# Reading a nanobody interface on a ketosteroid isomerase homolog

## The surface and the starting grip

We begin with a patch of protein surface where strands meet loops, with a little helix at one side. It offers a mixed menu: greasy spots, polar side chains, exposed backbone, and charges of both signs. The target is a ketosteroid isomerase homolog from Parafilimonas, and the binder is a nanobody. Everything here, structures and outcomes alike, is computed; no assay has tested any of it.

Target sequence: MLMAATVNAAFSQNDDKANVLAVERNVADAFSKHSIPTLLAIFTDDATIITPSGQLITKQQLQHRAQPINGLTLSDMQVKIKGNIAIVTGMQTETGKDASGGPYSLKSYFTDVLERKNGAWLITASQATPVQ

Starting nanobody: QVQLVESGGGLVQAGGSLRLSCAASGITFSRYITAWYRQDPGKQRALVARIYRLGYKLYDDSVKGRFTISRDNAKNTVHLQMNSLKPEDTAVYYCNADRDYTPDNYWGQGTQVTVSS

A model of the two together, with the target as the first chain:
């Protein structure tokens, strides 16, 4: 049936924004649950990450965080799809324990760039900027 | 070997000011998140002020508008200007340097601040 193949392709295209948002929520969940394998799978091998503290890191360095994040929540996300590239902007709130073991909270604006590889969306660049 | 050395504590009357200093050897503060913490007897150290590598500053709500954290990269020092001091500010104050994606977490020995009413 010729129409069955066309329907599947159209359905897959309609999911792009939803799939990109699901990746962002999966990142936040993986940080909150301390899931290093999930974090490494979500980023491309050559991803560049600029943390709220101003460090430029690779995805492999994510596993060496001295004080893990206890929670990461995302809000106000907007998604732009440009073929195999997606740009997400939004607000993130990071909570965790500081160097003494006491609680902290940090709000940042973020921009993530994602690329589609082999049918999956992966983050290839990420930057967060703290707000007051 | 890394050493952080605090100075500038002491006894001061309420309403007065103190300036705490922290000098580092063995590390360069500009590569670290640096902070001042306070400790009351029997309690966990609590954040007072933090300065991130690129200059973003965070303060505990109780000290906003009274305390200012700063970093002098040329002297490799971090400071806490403490104005309008209250008896509740009495504590041992500690300098801290850490970096998120390494095990580095360095502390000074502390300096006593005592604010009399």

Numbering simply counts along each chain, so nanobody positions do not follow an antibody scheme.

In the starting model, CDR2 and CDR3 do most of the work. From CDR2, the binder's R50 forms a salt bridge with the target's D98, while Y56 lies over the target's L106, P130, V131 and Q132. From CDR3, the binder's D100 pairs with the target's R65, and its neighbor Y101 fills a pocket lined by the target's T51, I57, Q61, L62 and R65. The framework adds Y37, R45 and W107, which sit near the target's D98, A99 and S100.

Each round changes one or two residues in the best design so far, which I call the reference. Try to guess each result before you hear it.

## CDR2 across the strands

Round 1 combines Y52H + Y56R. In the reference, Y52 rests against the target's S53. Y56 covers the target's L106, P130, V131 and Q132, and its side chain hydrogen-bonds to the backbone of V131. Together, the two mutations are predicted to weaken binding sharply, so the reference stays. The model no longer settles on a clear pose, so there are no new contacts to read. A likely factor is that arginine puts a charge where an aromatic ring had covered a partly greasy surface, but the pair doesn't tell us how much H52 contributes.

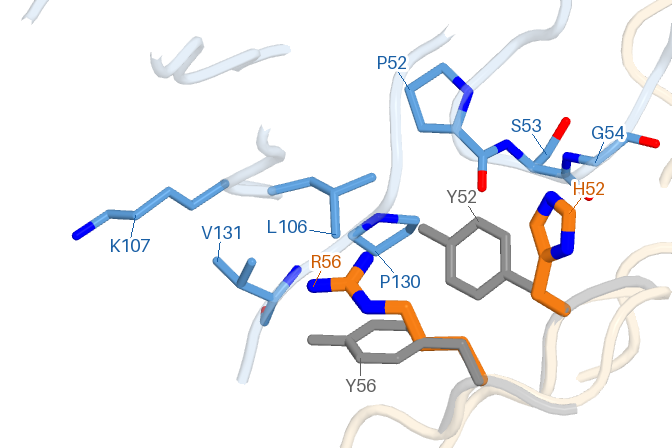
Y56R and Y52H laid onto the earlier design's pose, with old side chains gray, new ones orange, and target residues including S53, L106, P130 and V131 blue. Here and below, any dashes link polar atoms that lie close in one sampled model; a bond that most other predictions lack is treated as absent in the text.

Round 2 makes a single mutation, R50I. R50 reaches from CDR2 to the target's D98 and forms a salt bridge there. Computed binding goes down by a large margin, and the reference is unchanged. Again the model gives no dependable pose. The probable reason is simple: isoleucine has no charge to offer the target's aspartate.

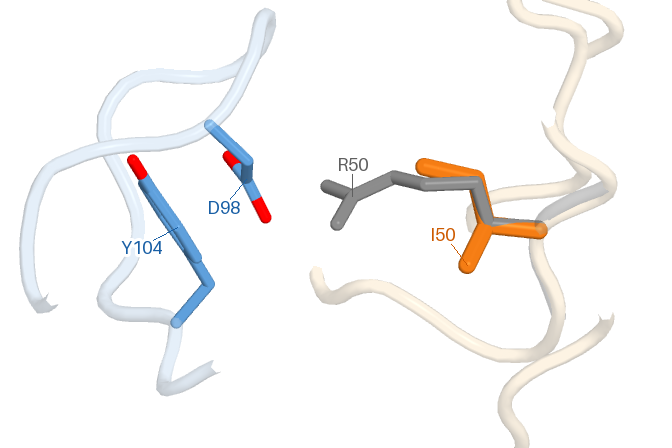
R50I laid onto the earlier design's pose, with target residues D98 and Y104.

Round 3 pairs Y56V + Y101S, one mutation in each of the two main loops. Y56 has the strand contacts we've just met. Y101, in CDR3, nestles among the target's T51, I57, Q61, L62 and R65, and also hydrogen-bonds to R65. The double mutant is expected to hurt binding badly, and it is not carried forward. No trustworthy pose emerges. Both replacements are much smaller than tyrosine and lack its ring, so lost coverage is a fair inference, though we can't divide the blame.

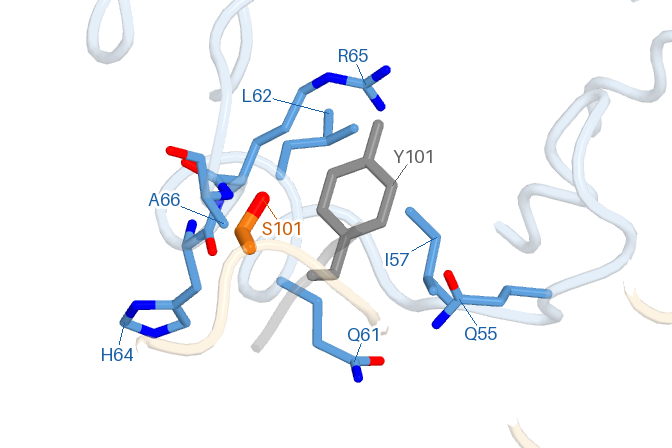
Y101S laid onto the earlier design's pose, with target residues including Q55, I57, Q61, L62 and R65.

Round 4 returns to position 56 alone, with Y56G. The tyrosine's contacts with the target's L106, P130, V131 and Q132 are all at stake. The mutation is predicted to diminish binding, plainly though less drastically than the changes before it, and the reference holds. The pose is uncertain here too. Since glycine has no side chain, it can't replace the ring's cover, which probably accounts for at least part of the drop.

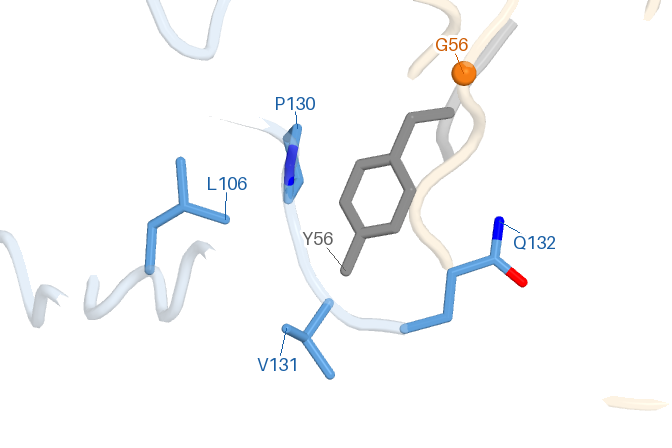
Y56G, with target residues L106, P130, V131 and Q132.

## The CDR3 tip beside R65

Round 5 tests D100V. D100 sits near the tip of CDR3, where it forms a salt bridge with the target's R65. Its backbone also hydrogen-bonds to the target's Q55 and to the backbone of A66. With valine, computed binding goes down steeply, and the reference remains as it was. The model offers no reliable pose. Valine is uncharged, so the likely cost is the loss of a partner for the target's arginine.

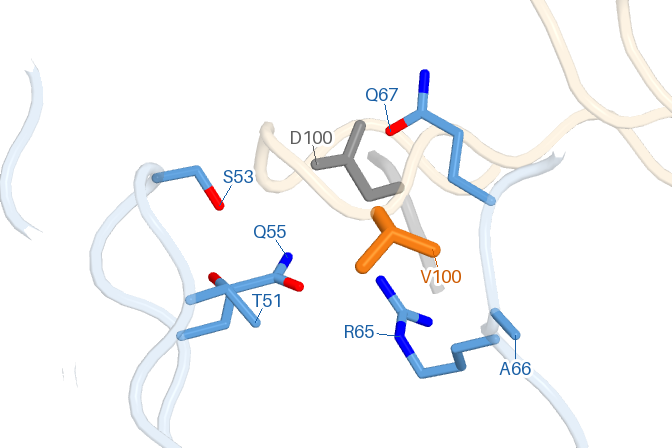
D100V, with target residues including S53, Q55, R65 and A66.

Round 6 changes two neighbors at once, D100R + Y101G. The first had paired with the target's R65; the second had filled the pocket around the target's I57 and L62. The combination is predicted to weaken binding clearly, and the reference stays put. With no well-defined pose, we can only infer. Arginine at 100 would bring a positive charge toward the positive R65, and glycine would leave the pocket without a side chain. Either could matter, and this round can't separate them.

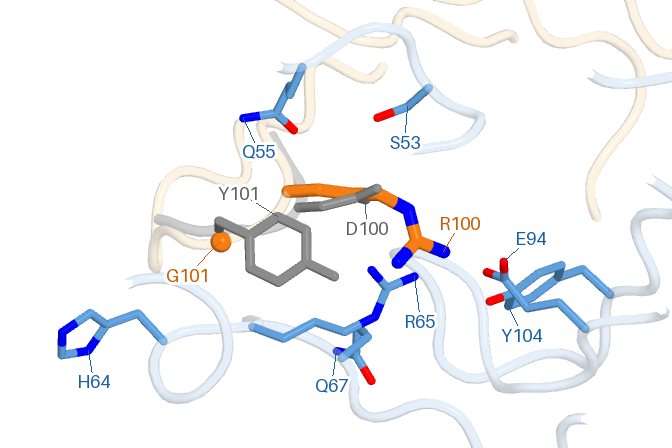
D100R and Y101G laid onto the earlier design's pose, with target residues including Q55, H64, R65 and E94.

Round 7 joins Y52F + P103I. Y52 leans on the target's S53, while P103, in CDR3, has no steady contact with the target. The pair is expected to hurt binding severely, so neither mutation is kept. The pose is unresolved once more. The starting contacts don't explain so large a fall: one mutation removes only a hydroxyl, and the other lies where little was touching.

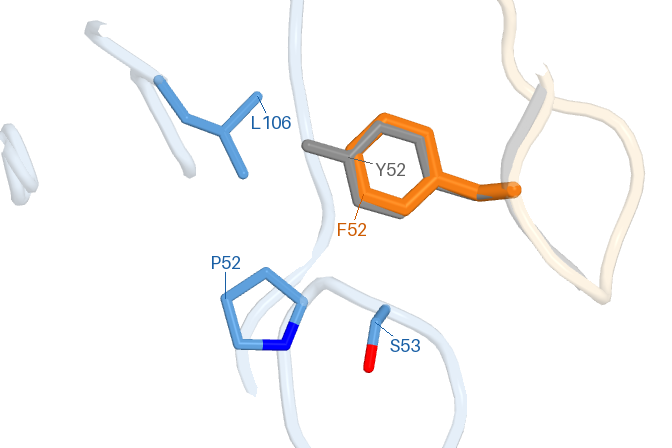
Y52F laid onto the earlier design's pose, with target residues P52, S53 and L106.

## Where CDR2 and CDR3 work together

Round 8 brings R53I + D100E. R53, in CDR2, hydrogen-bonds through its side chain to the backbone of the target's G54 and lies against Q55. D100 still has its salt bridge with the target's R65. This time computed binding goes up by a large margin, and the double mutant becomes the new reference.

Now we have contacts to read. I53 touches the target's S53, G54 and Q55, and its backbone pairs with that of S53. E100 keeps the salt bridge with R65 and gains a hydrogen bond to S53, although it also sits close to the target's E94, a like charge. Elsewhere, the binder's Y37 loses its hydrogen bond to the backbone of A99. A reasonable reading is that glutamate preserves the needed negative charge while isoleucine suits close contact, but the credit belongs to the pair.

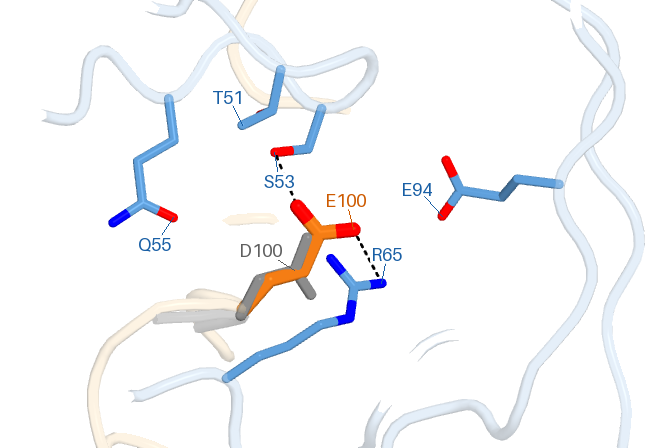
D100E, with target residues T51, S53, Q55, R65 and E94.

Round 9 starts from that new reference and makes Y56L + Y101L. Y56 now covers the target's P130, V131 and Q132 and keeps its hydrogen bond to the V131 backbone. Y101 touches the target's T51, Q55, I57, L62 and R65, with hydrogen bonds to Q55 and R65. The two leucines are predicted to diminish binding greatly, and the reference survives.

L56 keeps only P130, while L101 keeps Q55 and I57 and picks up Q61. The binder's L58 gains contact with Q132, but I53 and E100 lose some of theirs. Leucine is greasy, yet it has neither the aromatic ring nor the hydroxyl of tyrosine, a plausible reason for the thinner contacts.

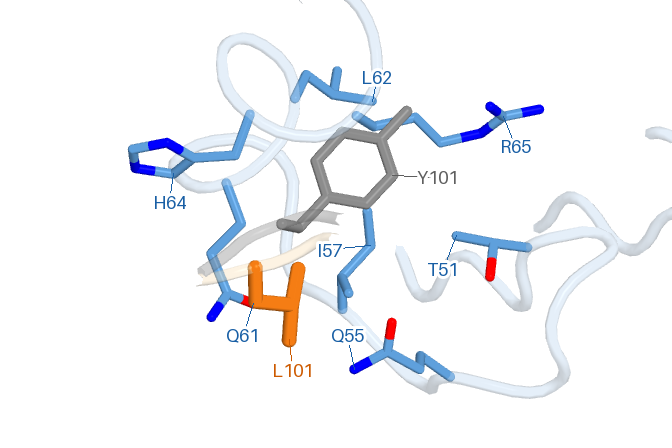
Y101L, with target residues including Q55, I57, Q61, L62 and R65.

Round 10 asks a finer question at the same place: Y56F. The ring stays, but the hydroxyl that bonds to the backbone of the target's V131 goes. The mutation is predicted to boost binding, a plain gain, and F56 enters the reference. It still covers P130, V131 and Q132, without the hydrogen bond. Perhaps a less polar ring is better suited to this partly greasy patch, and the hydrogen bond was worth little overall.

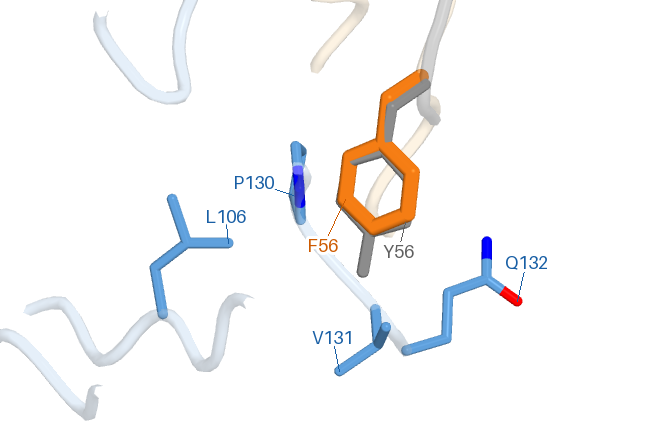
Y56F, with target residues L106, P130, V131 and Q132.

## Back to D98 and out to the loop edges

Round 11 revisits the salt bridge with R50K. R50 still pairs with the target's D98. Computed binding stays about level, so the reference keeps its arginine. K50 comes only marginally near D98, with no salt bridge in the model, while the backbone of E100 gains a hydrogen bond to the target's Q55. Lysine does retain the positive charge, which may be why it is tolerated where isoleucine was not.

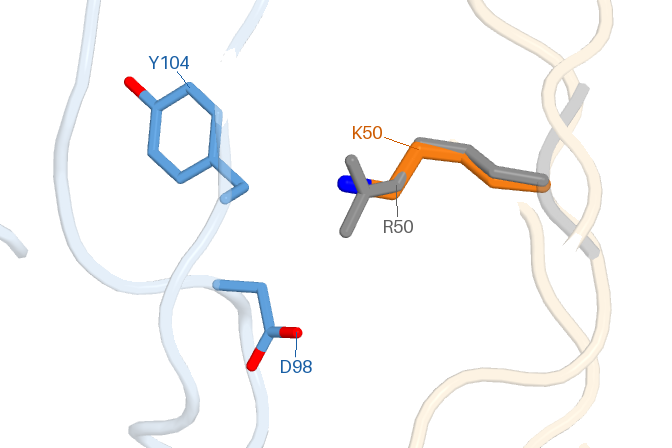
R50K, with target residues D98 and Y104.

Round 12 combines K57Y + T102Q. K57, in CDR2, has no steady target contact; T102, in CDR3, only grazes the target's H64 and A66. Together they are predicted to weaken binding, and neither is kept. Y57 lightly brushes Q132, Q102 adds a faint touch on Q61, and E100 gains its backbone hydrogen bond to Q55. Nothing in those contacts explains the decline.

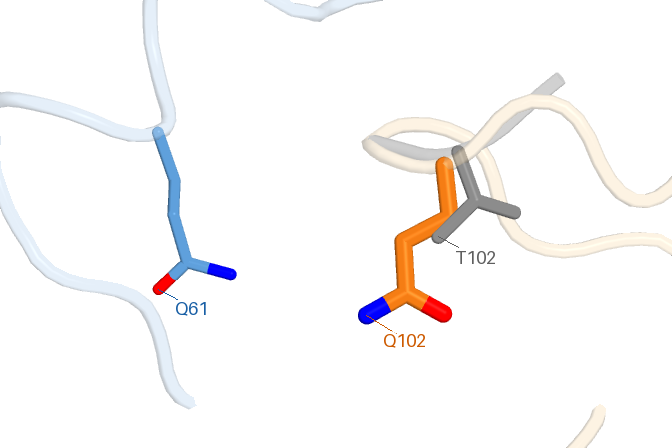
T102Q, with target residue Q61.

Round 13 trims one side chain, I53V. I53 rests on the target's S53 and Q55, and its backbone pairs with that of S53. The mutation is expected to hurt binding, by a clear but not extreme amount, so isoleucine stays. V53 keeps the backbone pairing and the contact with S53 but no longer reaches Q55. Valine's smaller size is the likely reason, even though E100 gains a backbone hydrogen bond to Q55.

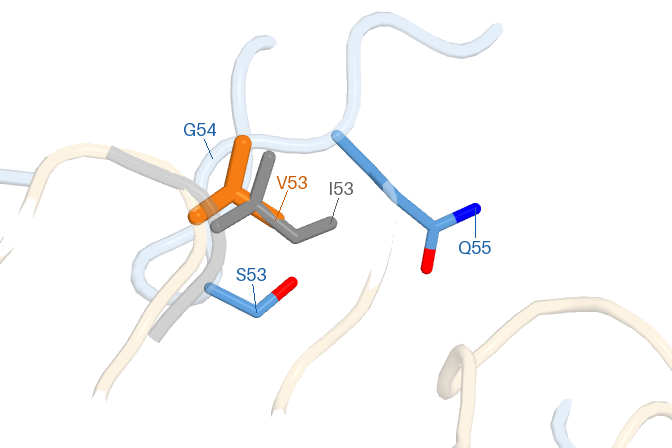
I53V, with target residues S53, G54 and Q55.

## The ring at 56 and the edge at 102

Round 14 tries F56W + T102I. F56 covers the target's P130, V131 and Q132, while T102 still makes only faint contact with H64 and A66. The pair is predicted to diminish binding heavily, and the reference stands. W56 shifts to T129 and P130, giving up V131 and Q132; I102 makes only slight contact with Q55, Q61 and H64. Tryptophan may simply be too large to sit as phenylalanine does, but the second mutation could share responsibility.

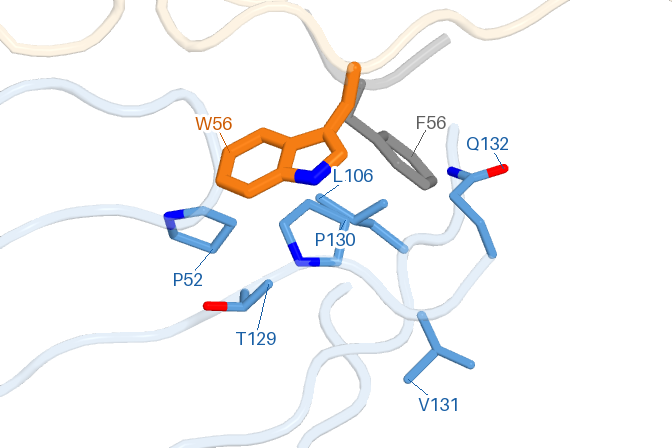
F56W, with target residues including L106, T129, P130, V131 and Q132.

Round 15 isolates position 102 with T102N. The starting point is the same light touch on the target's H64 and A66. Computed binding goes up plainly, and N102 joins the reference. It now sits against the target's Q61, and its backbone pairs with that of H64. Nearby, E100 gains a backbone hydrogen bond to Q55, and P103 meets A66. A compact polar side chain plausibly suits the polar Q61, though the changes around it may matter as much.

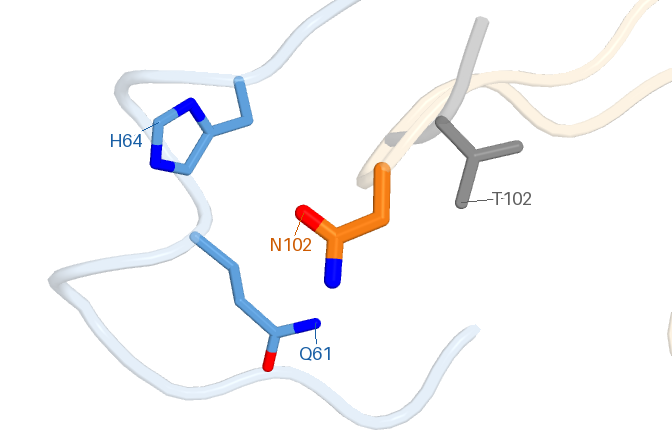
T102N, with target residues Q61 and H64.

## The final design

That last reference is the overall best, carrying R53I + Y56F + D100E + T102N. It is predicted to bind far more strongly than the starting nanobody, and the model is confident of its interface. Whether it binds in reality remains unknown.

Final nanobody: QVQLVESGGGLVQAGGSLRLSCAASGITFSRYITAWYRQDPGKQRALVARIYILGFKLYDDSVKGRFTISRDNAKNTVHLQMNSLKPEDTAVYYCNADREYNPDNYWGQGTQVTVSS

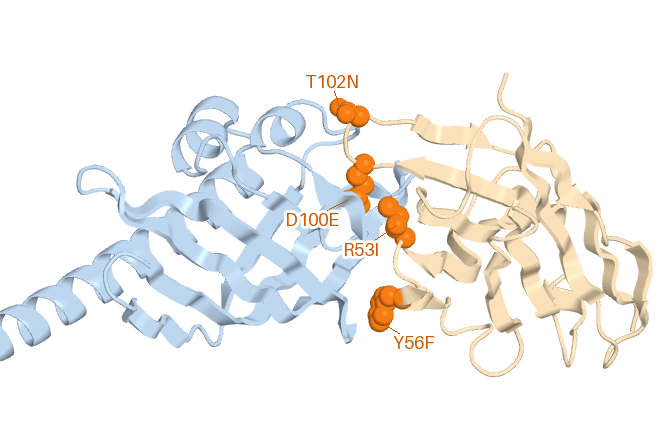
The whole final complex, with the target pale blue, the binder pale orange, and the side chains that differ from the start as orange spheres.

## What this target wants from a binder

The predictions favor a positive side chain at binder position 50, facing the target's D98. Arginine and lysine come out level, while isoleucine does badly. At 100, they favor a negative charge facing the target's R65. Valine alone is costly, arginine falls in a pair, and glutamate succeeds alongside R53I.

At 56, they favor a flat aromatic ring of moderate size over the target's P130, V131 and Q132. Phenylalanine beats tyrosine, and glycine loses. Arginine, valine, leucine and tryptophan also fall, but always with a partner mutation. At 53, isoleucine outdoes the smaller valine; its advantage over arginine is less certain because it arrived with D100E.

At 101, keeping tyrosine looks prudent: serine, glycine and leucine all appear in losing pairs, though none was tested alone. At 102, asparagine is the one clear gain, while glutamine and isoleucine appear only in losing pairs. Positions 52, 57 and 103 were changed only in combination, so their own preferences stay open.

The broad advice, then, is to match the two target charges, keep a well-sized ring on the strands, and avoid shrinking the side chains that fill the middle. A lost hydrogen bond need not be fatal, as Y56F suggests, and a new contact need not be a gain.